Interviewer: One loop arginine meets both antibody chains at this site on a Paracoccus PemK/MazF family toxin.

The target is: MTRGDLVAVALQGDHGKPRPALIIQADQFPGTATVTVLLVTSTLVDAPLLRLTVEPSPENGLRKPSQIMIDKPMTVRIDKIGAAFGRLDDAALVSVNRSLALFLGLAG

The starting antibody Fv is: VH: EVQLVESGGGLVQPGGSLRLSCAASGFTFSEYNMVWVRQAPGKGLEWVAFIFARGGVTYYADTMKGRFTISRDNSKNTLYLQMNSLRAEDTAVYYCTREDSTTSSLDVWGQGTLVTVSS VL: DIQMTQSPSSLSASVGDRVTITCSASSSVSYVYWYQQKPGKSPKPWIYRAKNLHSGVPSRFSGSGSGTDFTLTISSLQPEDFATYYCQHLGDFTSTFGQGTKVEIK

Structure prediction before any mutation:
């Protein structure tokens, strides 16, 4: 499990139904009880600063046009995270990094 | 030619087990998500199980949960369905199908293999 | 889980008729997929993402809809269109088919 992996997560509010999520926790922080992710949604909205749209590909394993939710960083217990089903390509991950830095006020 | 060929169907008693195989050829099997779909005689299509191309990540229809296991061996270009604790209502033709990597349509189907669960 | 209900379950129509099949989802979905199956044959992909025809599908077929209600339309029914048509919802990790609509030629 490394930064940029796409995984299924089980969230409390969804009765344990899995949702796709992007690992954003840095690889220098392995073995933590929780892992920081961004939620991924297939409910597309026009909000380009808060949503990064990603098309399905063999590398990312997504099944539908999806959006990385820049405004939804979450910590998830490691026992609620499945194996990686795909990986975000480098160009998209660079875009996530920029948007996340802007959203968190780090680009300042 | 892109092809999927199922095998392993047959007659089995209730409570028994079968393993279905699906041989893939003509495409890079390891890049595609794969699906089992079944169809009881005279009935409609029923989604059974799904496996991602990577990571061994699997999902099942609620009615099969705990009894069926989908797996794949990318080195042999083969998809499997292990069916345990079979019931009469599991009688169906089982199709192996490929999920296209861009549209997610089930774009390639095998001919199906018949499983009959009967005393 | 999302339930997909097709209507009608079966229909009979004459060559040249306009035929419409509906697929209703129990809650809002992005789009659906359609498959054609002839008796004794495996299903074929027909329409993807609600409205896009697969390669080789005749232009007399069209798909439309959004939210909970989707349609497949045949503008001028032909004898080779005798088949059962299934809609499919694709979730993030699972999927559901409608029960099918059988189209018969008079």
């Amino acid at each position: 499990m490394t930064r940029g992996d796409l995984v299924a997560v089980a969230l409390q509010g969804d009765h344990g139904k899995p949702r796709p999520a992007l690992i954003i926790q840095a690889d220098q922080f392995p073995g933590t009880a929780t892992v920081t992710v961004l939620l991924v949604t297939s409910t597309l909205v026009d909000a380009p600063l808060l949503r990064l749209t990603v098309e399905p590909s063999p590398e990312n394993g997504l099944r539908k046009p999806s959006q990385i939710m820049i405004d939804k960083p979450m910590t998830v217990r490691i026992d609620k995270i499945g194996a990686a089903f795909g990986r975000l390509d480098d160009a998209a991950l660079v875009s996530v990094n920029r948007s996340l830095a802007l959203f968190l006020g780090l680009a300042g | 030619e892109v092809q999927l060929v199922e095998s392993g169907g047959g007659l089995v008693q209730p409570g028994g087990s079968l393993r279905l195989s699906c041989a893939a050829s003509g495409f890079t099997f390891s890049e595609y998500n794969m699906v089992w779909v079944r169809q009881a005689p005279g009935k409609g299509l029923e989604w059974v199980a799904f496996i991602f191309a990577r990571g061994g990540v699997t999902y099942y229809a609620d009615t099969m949960k705990g009894r069926f296991t989908i797996s794949r061996d990318n080195s042999k270009n083969t998809l499997y369905l292990q069916m345990n604790s079979l019931r009469a209502e599991d009688t169906a033709v089982y199709y192996c199908t490929r999920e296209d990597s861009t549209t997610s349509s089930l774009d390639v189907w095998g001919q199906g293999t018949l499983v009959t669960v009967s005393s | 889980d999302i339930q997909m209900t097709q209507s009608p379950s079966s229909l009979s129509a004459s060559v040249g008729d306009r035929v419409t099949i509906t697929c209703s989802a129990s809650s809002s979905v992005s789009y659906v997929y359609w498959y054609q199956q002839k008796p004794g044959k495996s299903p074929k992909p027909w329409i993807y993402r609600a409205k896009n025809l697969h390669s080789g599908v005749p232009s007399r077929f069209s798909g439309s809809g959004s939210g909970t209600d989707f349609t497949l339309t045949i503008s001028s029914l032909q004898p080779e269109d005798f088949a059962t048509y299934y809609c499919q919802h694709l979730g993030d990790f699972t999927s559901t088919f409608g029960q099918g609509t059988k189209v018969e030629i008079k």

Designer: That is R63. Numbering is sequential along each chain; antibody residues are marked heavy or light, and the rest are the target's. All structures and binding changes here are computed, not measured. Each candidate modifies the parent, the best design so far.

Interviewer: Heavy S104 hydrogen-bonds to R63's backbone, and light Y31 rests on P65. Would heavy S104D with light Y31W bind weaker or stronger?

Designer: Far weaker, in the prediction. Tryptophan adds P56 and K64, but that hydrogen bond disappears, as does light D92's to S42. Neither substitution can be blamed alone.

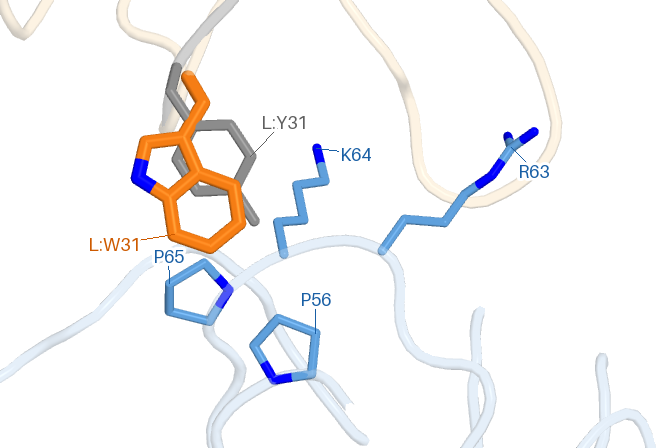
Light Y31W near P56, R63, K64 and P65, with the old side chain gray, the new orange and the target blue. Each close-up shows one of several predicted models, with close polar atoms joined by dashes; only those that persist from model to model count as bonds in the text.

Interviewer: Heavy G55 grazes A83 and A84. Is heavy G55S/S104D, again replacing the serine bonded to R63, a stronger or weaker candidate?

Designer: Stronger, the model suggests, and it becomes the parent. Heavy S55 meets F85, and heavy D104 lies against K64, whose charge may suit it.

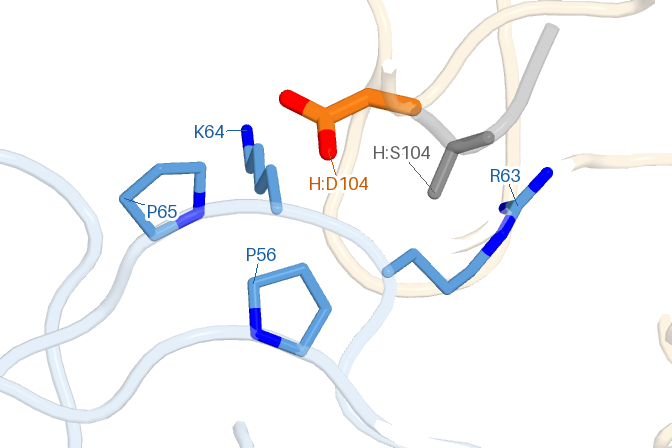
Heavy S104D near R63 and K64.

Interviewer: Heavy F52 contacts G61 and F85; heavy S101 contacts P56. Does heavy F52Y/S101G reduce the hold?

Designer: No, the predicted hold is similar, so the parent stays. Tyrosine hydrogen-bonds to G61's backbone, while glycine nearly loses P56.

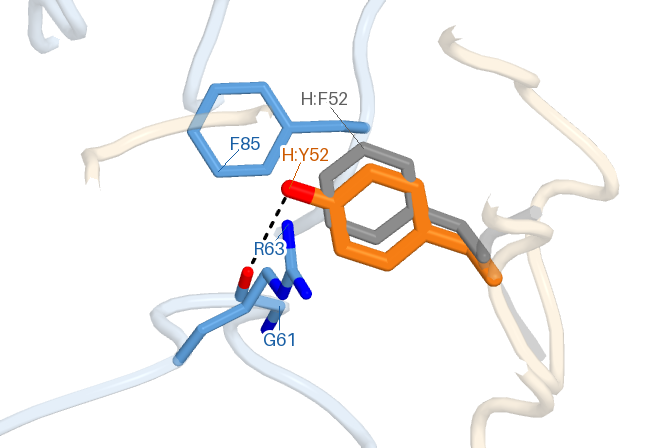
Heavy F52Y near G61, R63 and F85.

Interviewer: Is heavy F52Y alone, beside G61 and F85, likely to be stickier?

Designer: Yes, predicted stickier, and it is kept. It adds the G61 bond and contact with R63. Heavy S101G apparently cancels this benefit.

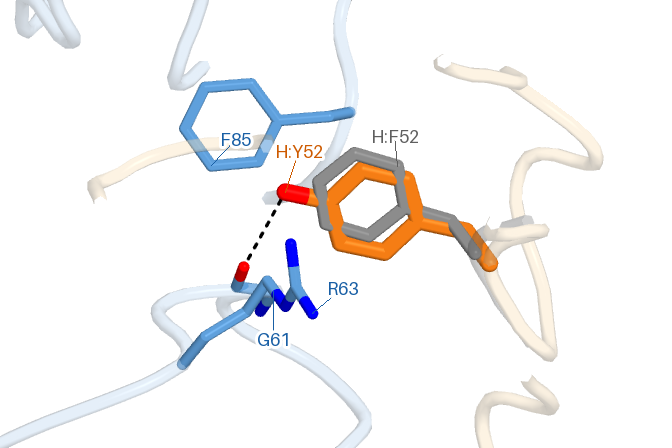
Heavy F52Y beside G61, R63 and F85.

Interviewer: Light L90 holds R63 and K64, light G91 skims K64, and light F93 nestles among A8, P18, R19, P20 and F85. Would light L90Y/G91R/F93P bind weaker or stronger?

Designer: Far weaker, by prediction. No reliable pose emerges, so losing the phenylalanine's packing is only a plausible cause.

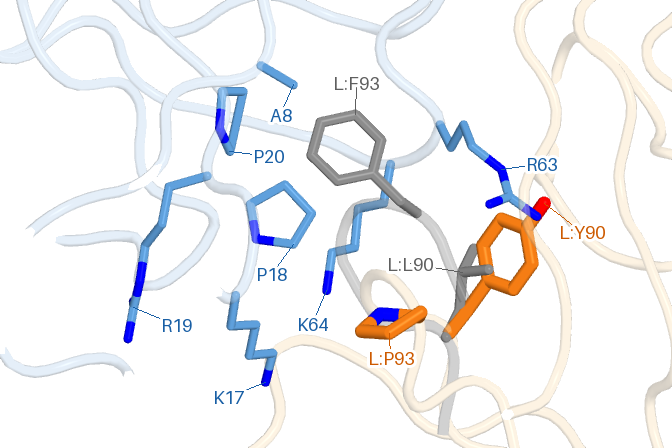
Light F93P and L90Y, overlaid on the parent's pose, near P18, P20, R63 and K64.

Interviewer: Heavy R54 leans on P58 and E59. Is heavy R54K stronger or weaker?

Designer: Neither; it is modelled as equivalent and not kept. Lysine preserves the charge and the P58 contact, which may suffice.

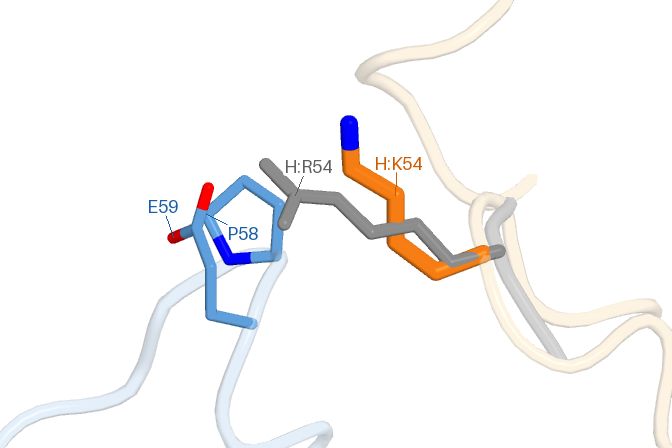
Heavy R54K near P58 and E59.

Interviewer: Heavy Y59 brushes A8 and P18, as light G91 does K64. Does heavy Y59S with light G91M reduce the hold?

Designer: Yes, the predicted hold falls sharply. The serine makes no lasting contact. Methionine's backbone bonds to R63, but heavy Y52 and light L90 stop packing there, perhaps because added bulk shifts the fit.

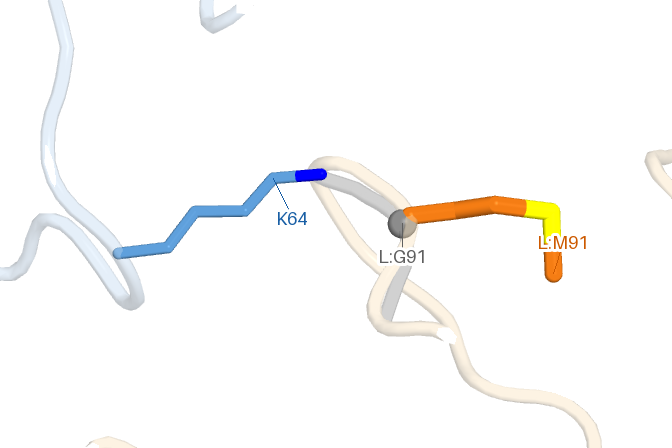
Light G91M near K64.

Interviewer: Heavy E31 hardly reaches P58. Is heavy E31D likely to be stickier?

Designer: No, binding is predicted unchanged, and the parent stays. Aspartate is just as peripheral.

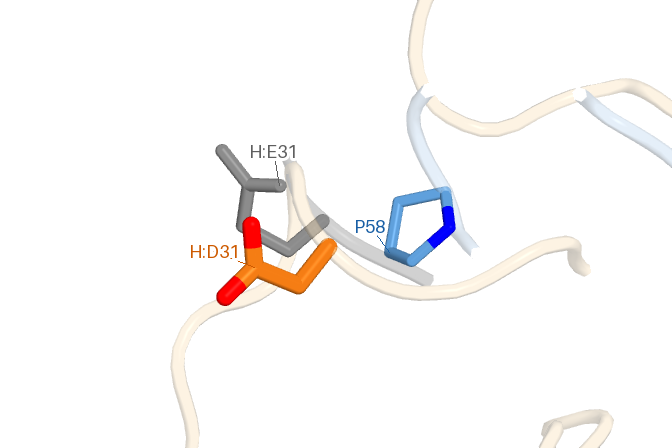
Heavy E31D near P58.

Interviewer: Light Y31 now lies against L44 and P65. Would light Y31I bind weaker or stronger?

Designer: Weaker, the model says. Isoleucine trades both for K64, and light R49's salt bridge to E55 goes. A broad ring probably spans this patch better.

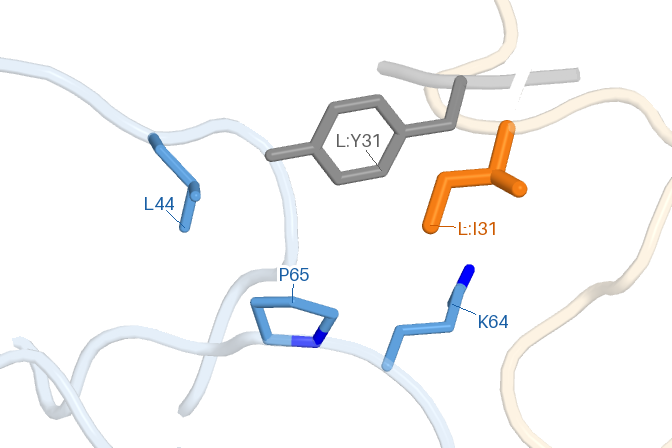
Light Y31I near L44, K64 and P65.

Interviewer: Heavy R54 touches P58 and E59, heavy S101 touches P56, and heavy L106 has no consistent partner. Is heavy R54K/S101Y/L106S stronger or weaker?

Designer: Neither, by prediction, so it is dropped. Tyrosine covers P56 through P58, lysine pairs with E59, and serine stays clear. The extra contacts don't explain the tie.

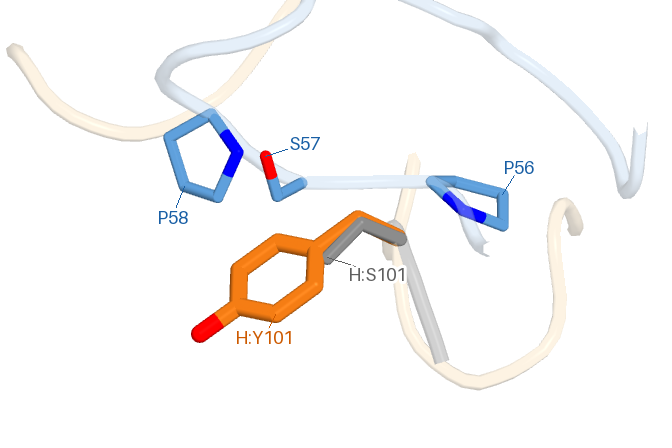
Heavy S101Y near P56, S57 and P58.

Interviewer: Does heavy E31V with light Y31F/F93I reduce the hold? The old residues sit by P58, on L44 and P65, and in the patch around P20, respectively.

Designer: Yes, the expected hold drops steeply, with no trustworthy pose. Both candidates replacing light F93 fare this way, which suggests its ring matters, though neither isolates it.

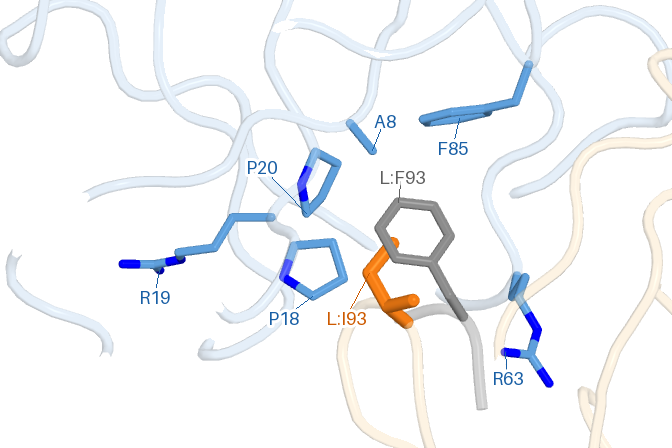
Light F93I near A8, P18, P20 and F85.

Interviewer: Heavy V57 only skirts A83, A84 and F85. Is heavy V57S likely to be stickier?

Designer: No, predicted less sticky. Serine loses even those contacts, so a little nonpolar cover may count here.

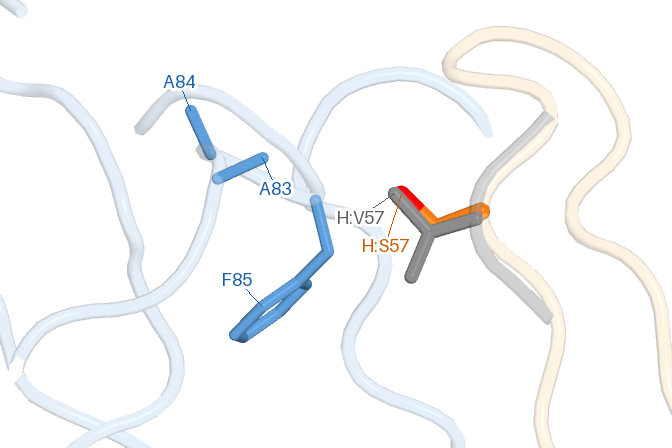
Heavy V57S near A83, A84 and F85.

Interviewer: Light S30 hydrogen-bonds to S42's backbone; light R49 pairs with E55 and touches P65. Would light S30K/R49Y bind weaker or stronger?

Designer: Much weaker, as modelled. Lysine merely grazes S42 and L44, and tyrosine finds no stable partner. Losing both polar links is the likely cost.

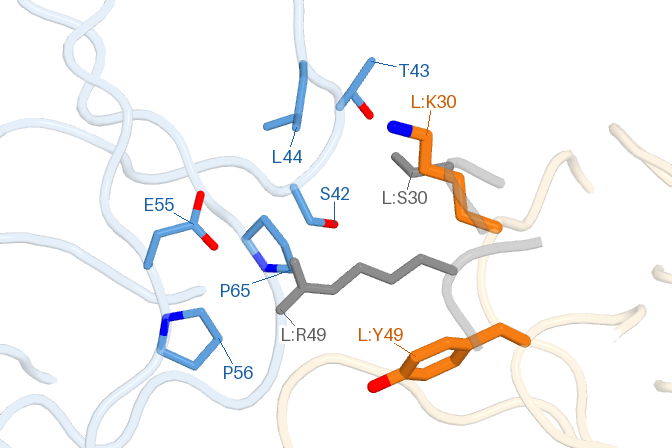
Light S30K/R49Y near S42, L44, E55 and P65.

Interviewer: Is light Y31R, replacing the ring on L44 and P65, stronger or weaker?

Designer: Far weaker, the prediction suggests. Arginine bonds to R63's backbone but abandons that packing and brings positive charge beside R63 and K64, probably causing repulsion.

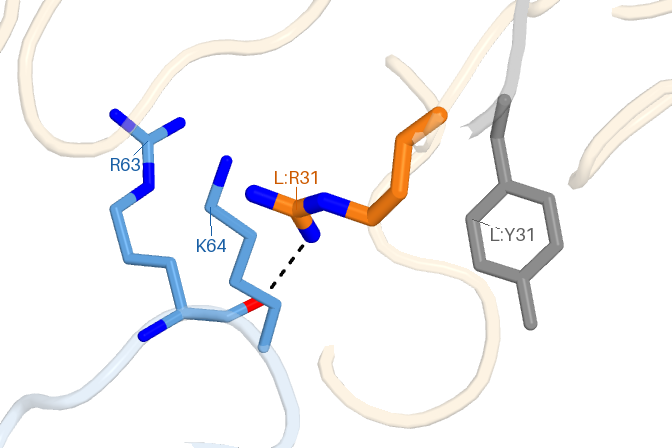
Light Y31R near R63 and K64.

Interviewer: Light L90 presses on R63, and light D92 on P20. Does light L90R/D92E reduce the hold?

Designer: Yes, greatly, in the model. Glutamate gains bonds to S42, R63 and K64, but the new arginine sits close to R63. Repulsion may outweigh those gains.

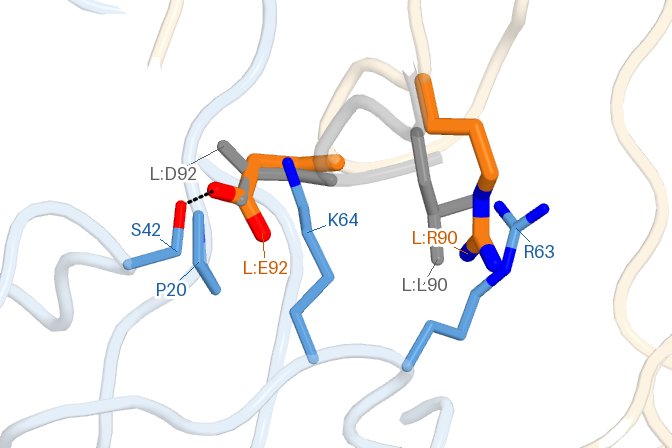
Light L90R/D92E near P20, S42, R63 and K64.

Interviewer: Heavy N33 skims R63, heavy S101 meets P56, and light Y31 covers L44 and P65. Is heavy N33I/S101Y with light Y31W likely to be stickier?

Designer: Yes, predicted stickier, and it becomes the parent, although heavy Y52 loses its G61 bond. The new tyrosine spans P56 and P58, tryptophan keeps L44 and P65, and isoleucine grazes G61 and R63. Aromatic rings often suit prolines, but both also appear in candidates that bring no gain, so context seems to matter.

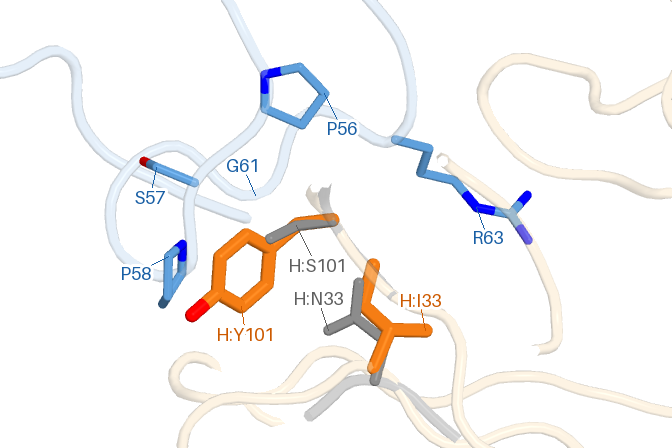
Heavy N33I/S101Y near P56, P58, G61 and R63.

Interviewer: Heavy E31 now rests on P58, light L90 on R63, and light T94's backbone bonds to R63. Would heavy E31F with light L90Y/T94S bind weaker or stronger?

Designer: Weaker, by prediction. Those contacts persist and tyrosine adds packing against K64, so the contacts leave this unexplained.

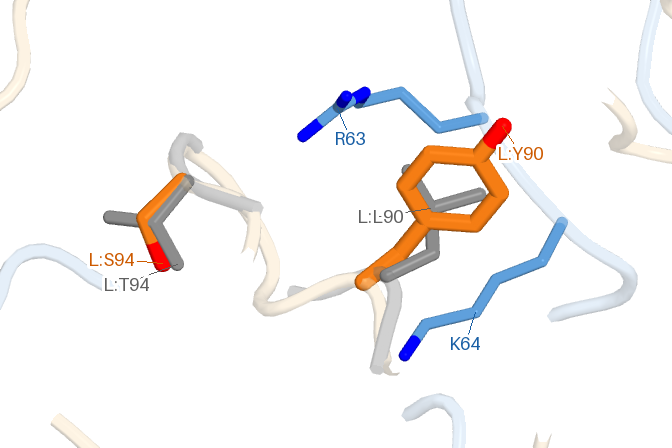
Light L90Y/T94S near R63 and K64.

Interviewer: Which design comes out best?

Designer: The one carrying heavy N33I/F52Y/G55S/S101Y/S104D and light Y31W. It is predicted to bind far better than the start, with a confidently modelled interface.

Its sequence is: VH: EVQLVESGGGLVQPGGSLRLSCAASGFTFSEYIMVWVRQAPGKGLEWVAFIYARSGVTYYADTMKGRFTISRDNSKNTLYLQMNSLRAEDTAVYYCTREDYTTDSLDVWGQGTLVTVSS VL: DIQMTQSPSSLSASVGDRVTITCSASSSVSWVYWYQQKPGKSPKPWIYRAKNLHSGVPSRFSGSGSGTDFTLTISSLQPEDFATYYCQHLGDFTSTFGQGTKVEIK

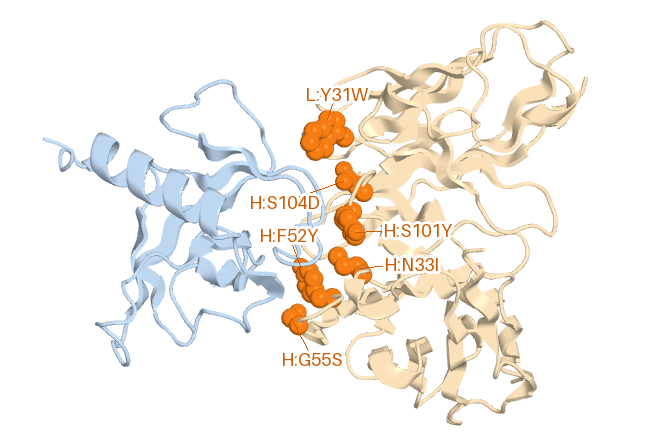
The final complex, with the target pale blue, the binder pale orange and substituted side chains as orange spheres.

Interviewer: What does this target want from a binder?

Designer: The predictions favor enclosing R63 with an acid at heavy E99, nonpolar side chains at heavy F50 and light L90, and backbone hydrogen bonds from light G91 and light T94. Acidic heavy D104 sits by K64.

Around that center, they favor aromatic rings: light F93 by P18 and P20, light W31 on L44 and P65, heavy Y101 on P56 and P58, and heavy Y52 on G61 and F85. Only heavy F52Y shows a gain in isolation. Serines at light 30 and heavy 55 bond to target backbone, while positive charges at light 49 and heavy 54 face E55 and E59.

They disfavor positive charge beside R63 and K64, removing the ring at light 31, and serine in place of heavy V57. On the less certain evidence of combined substitutions, they also disfavor enlarging light G91, replacing light F93, or giving up the links to S42 and E55.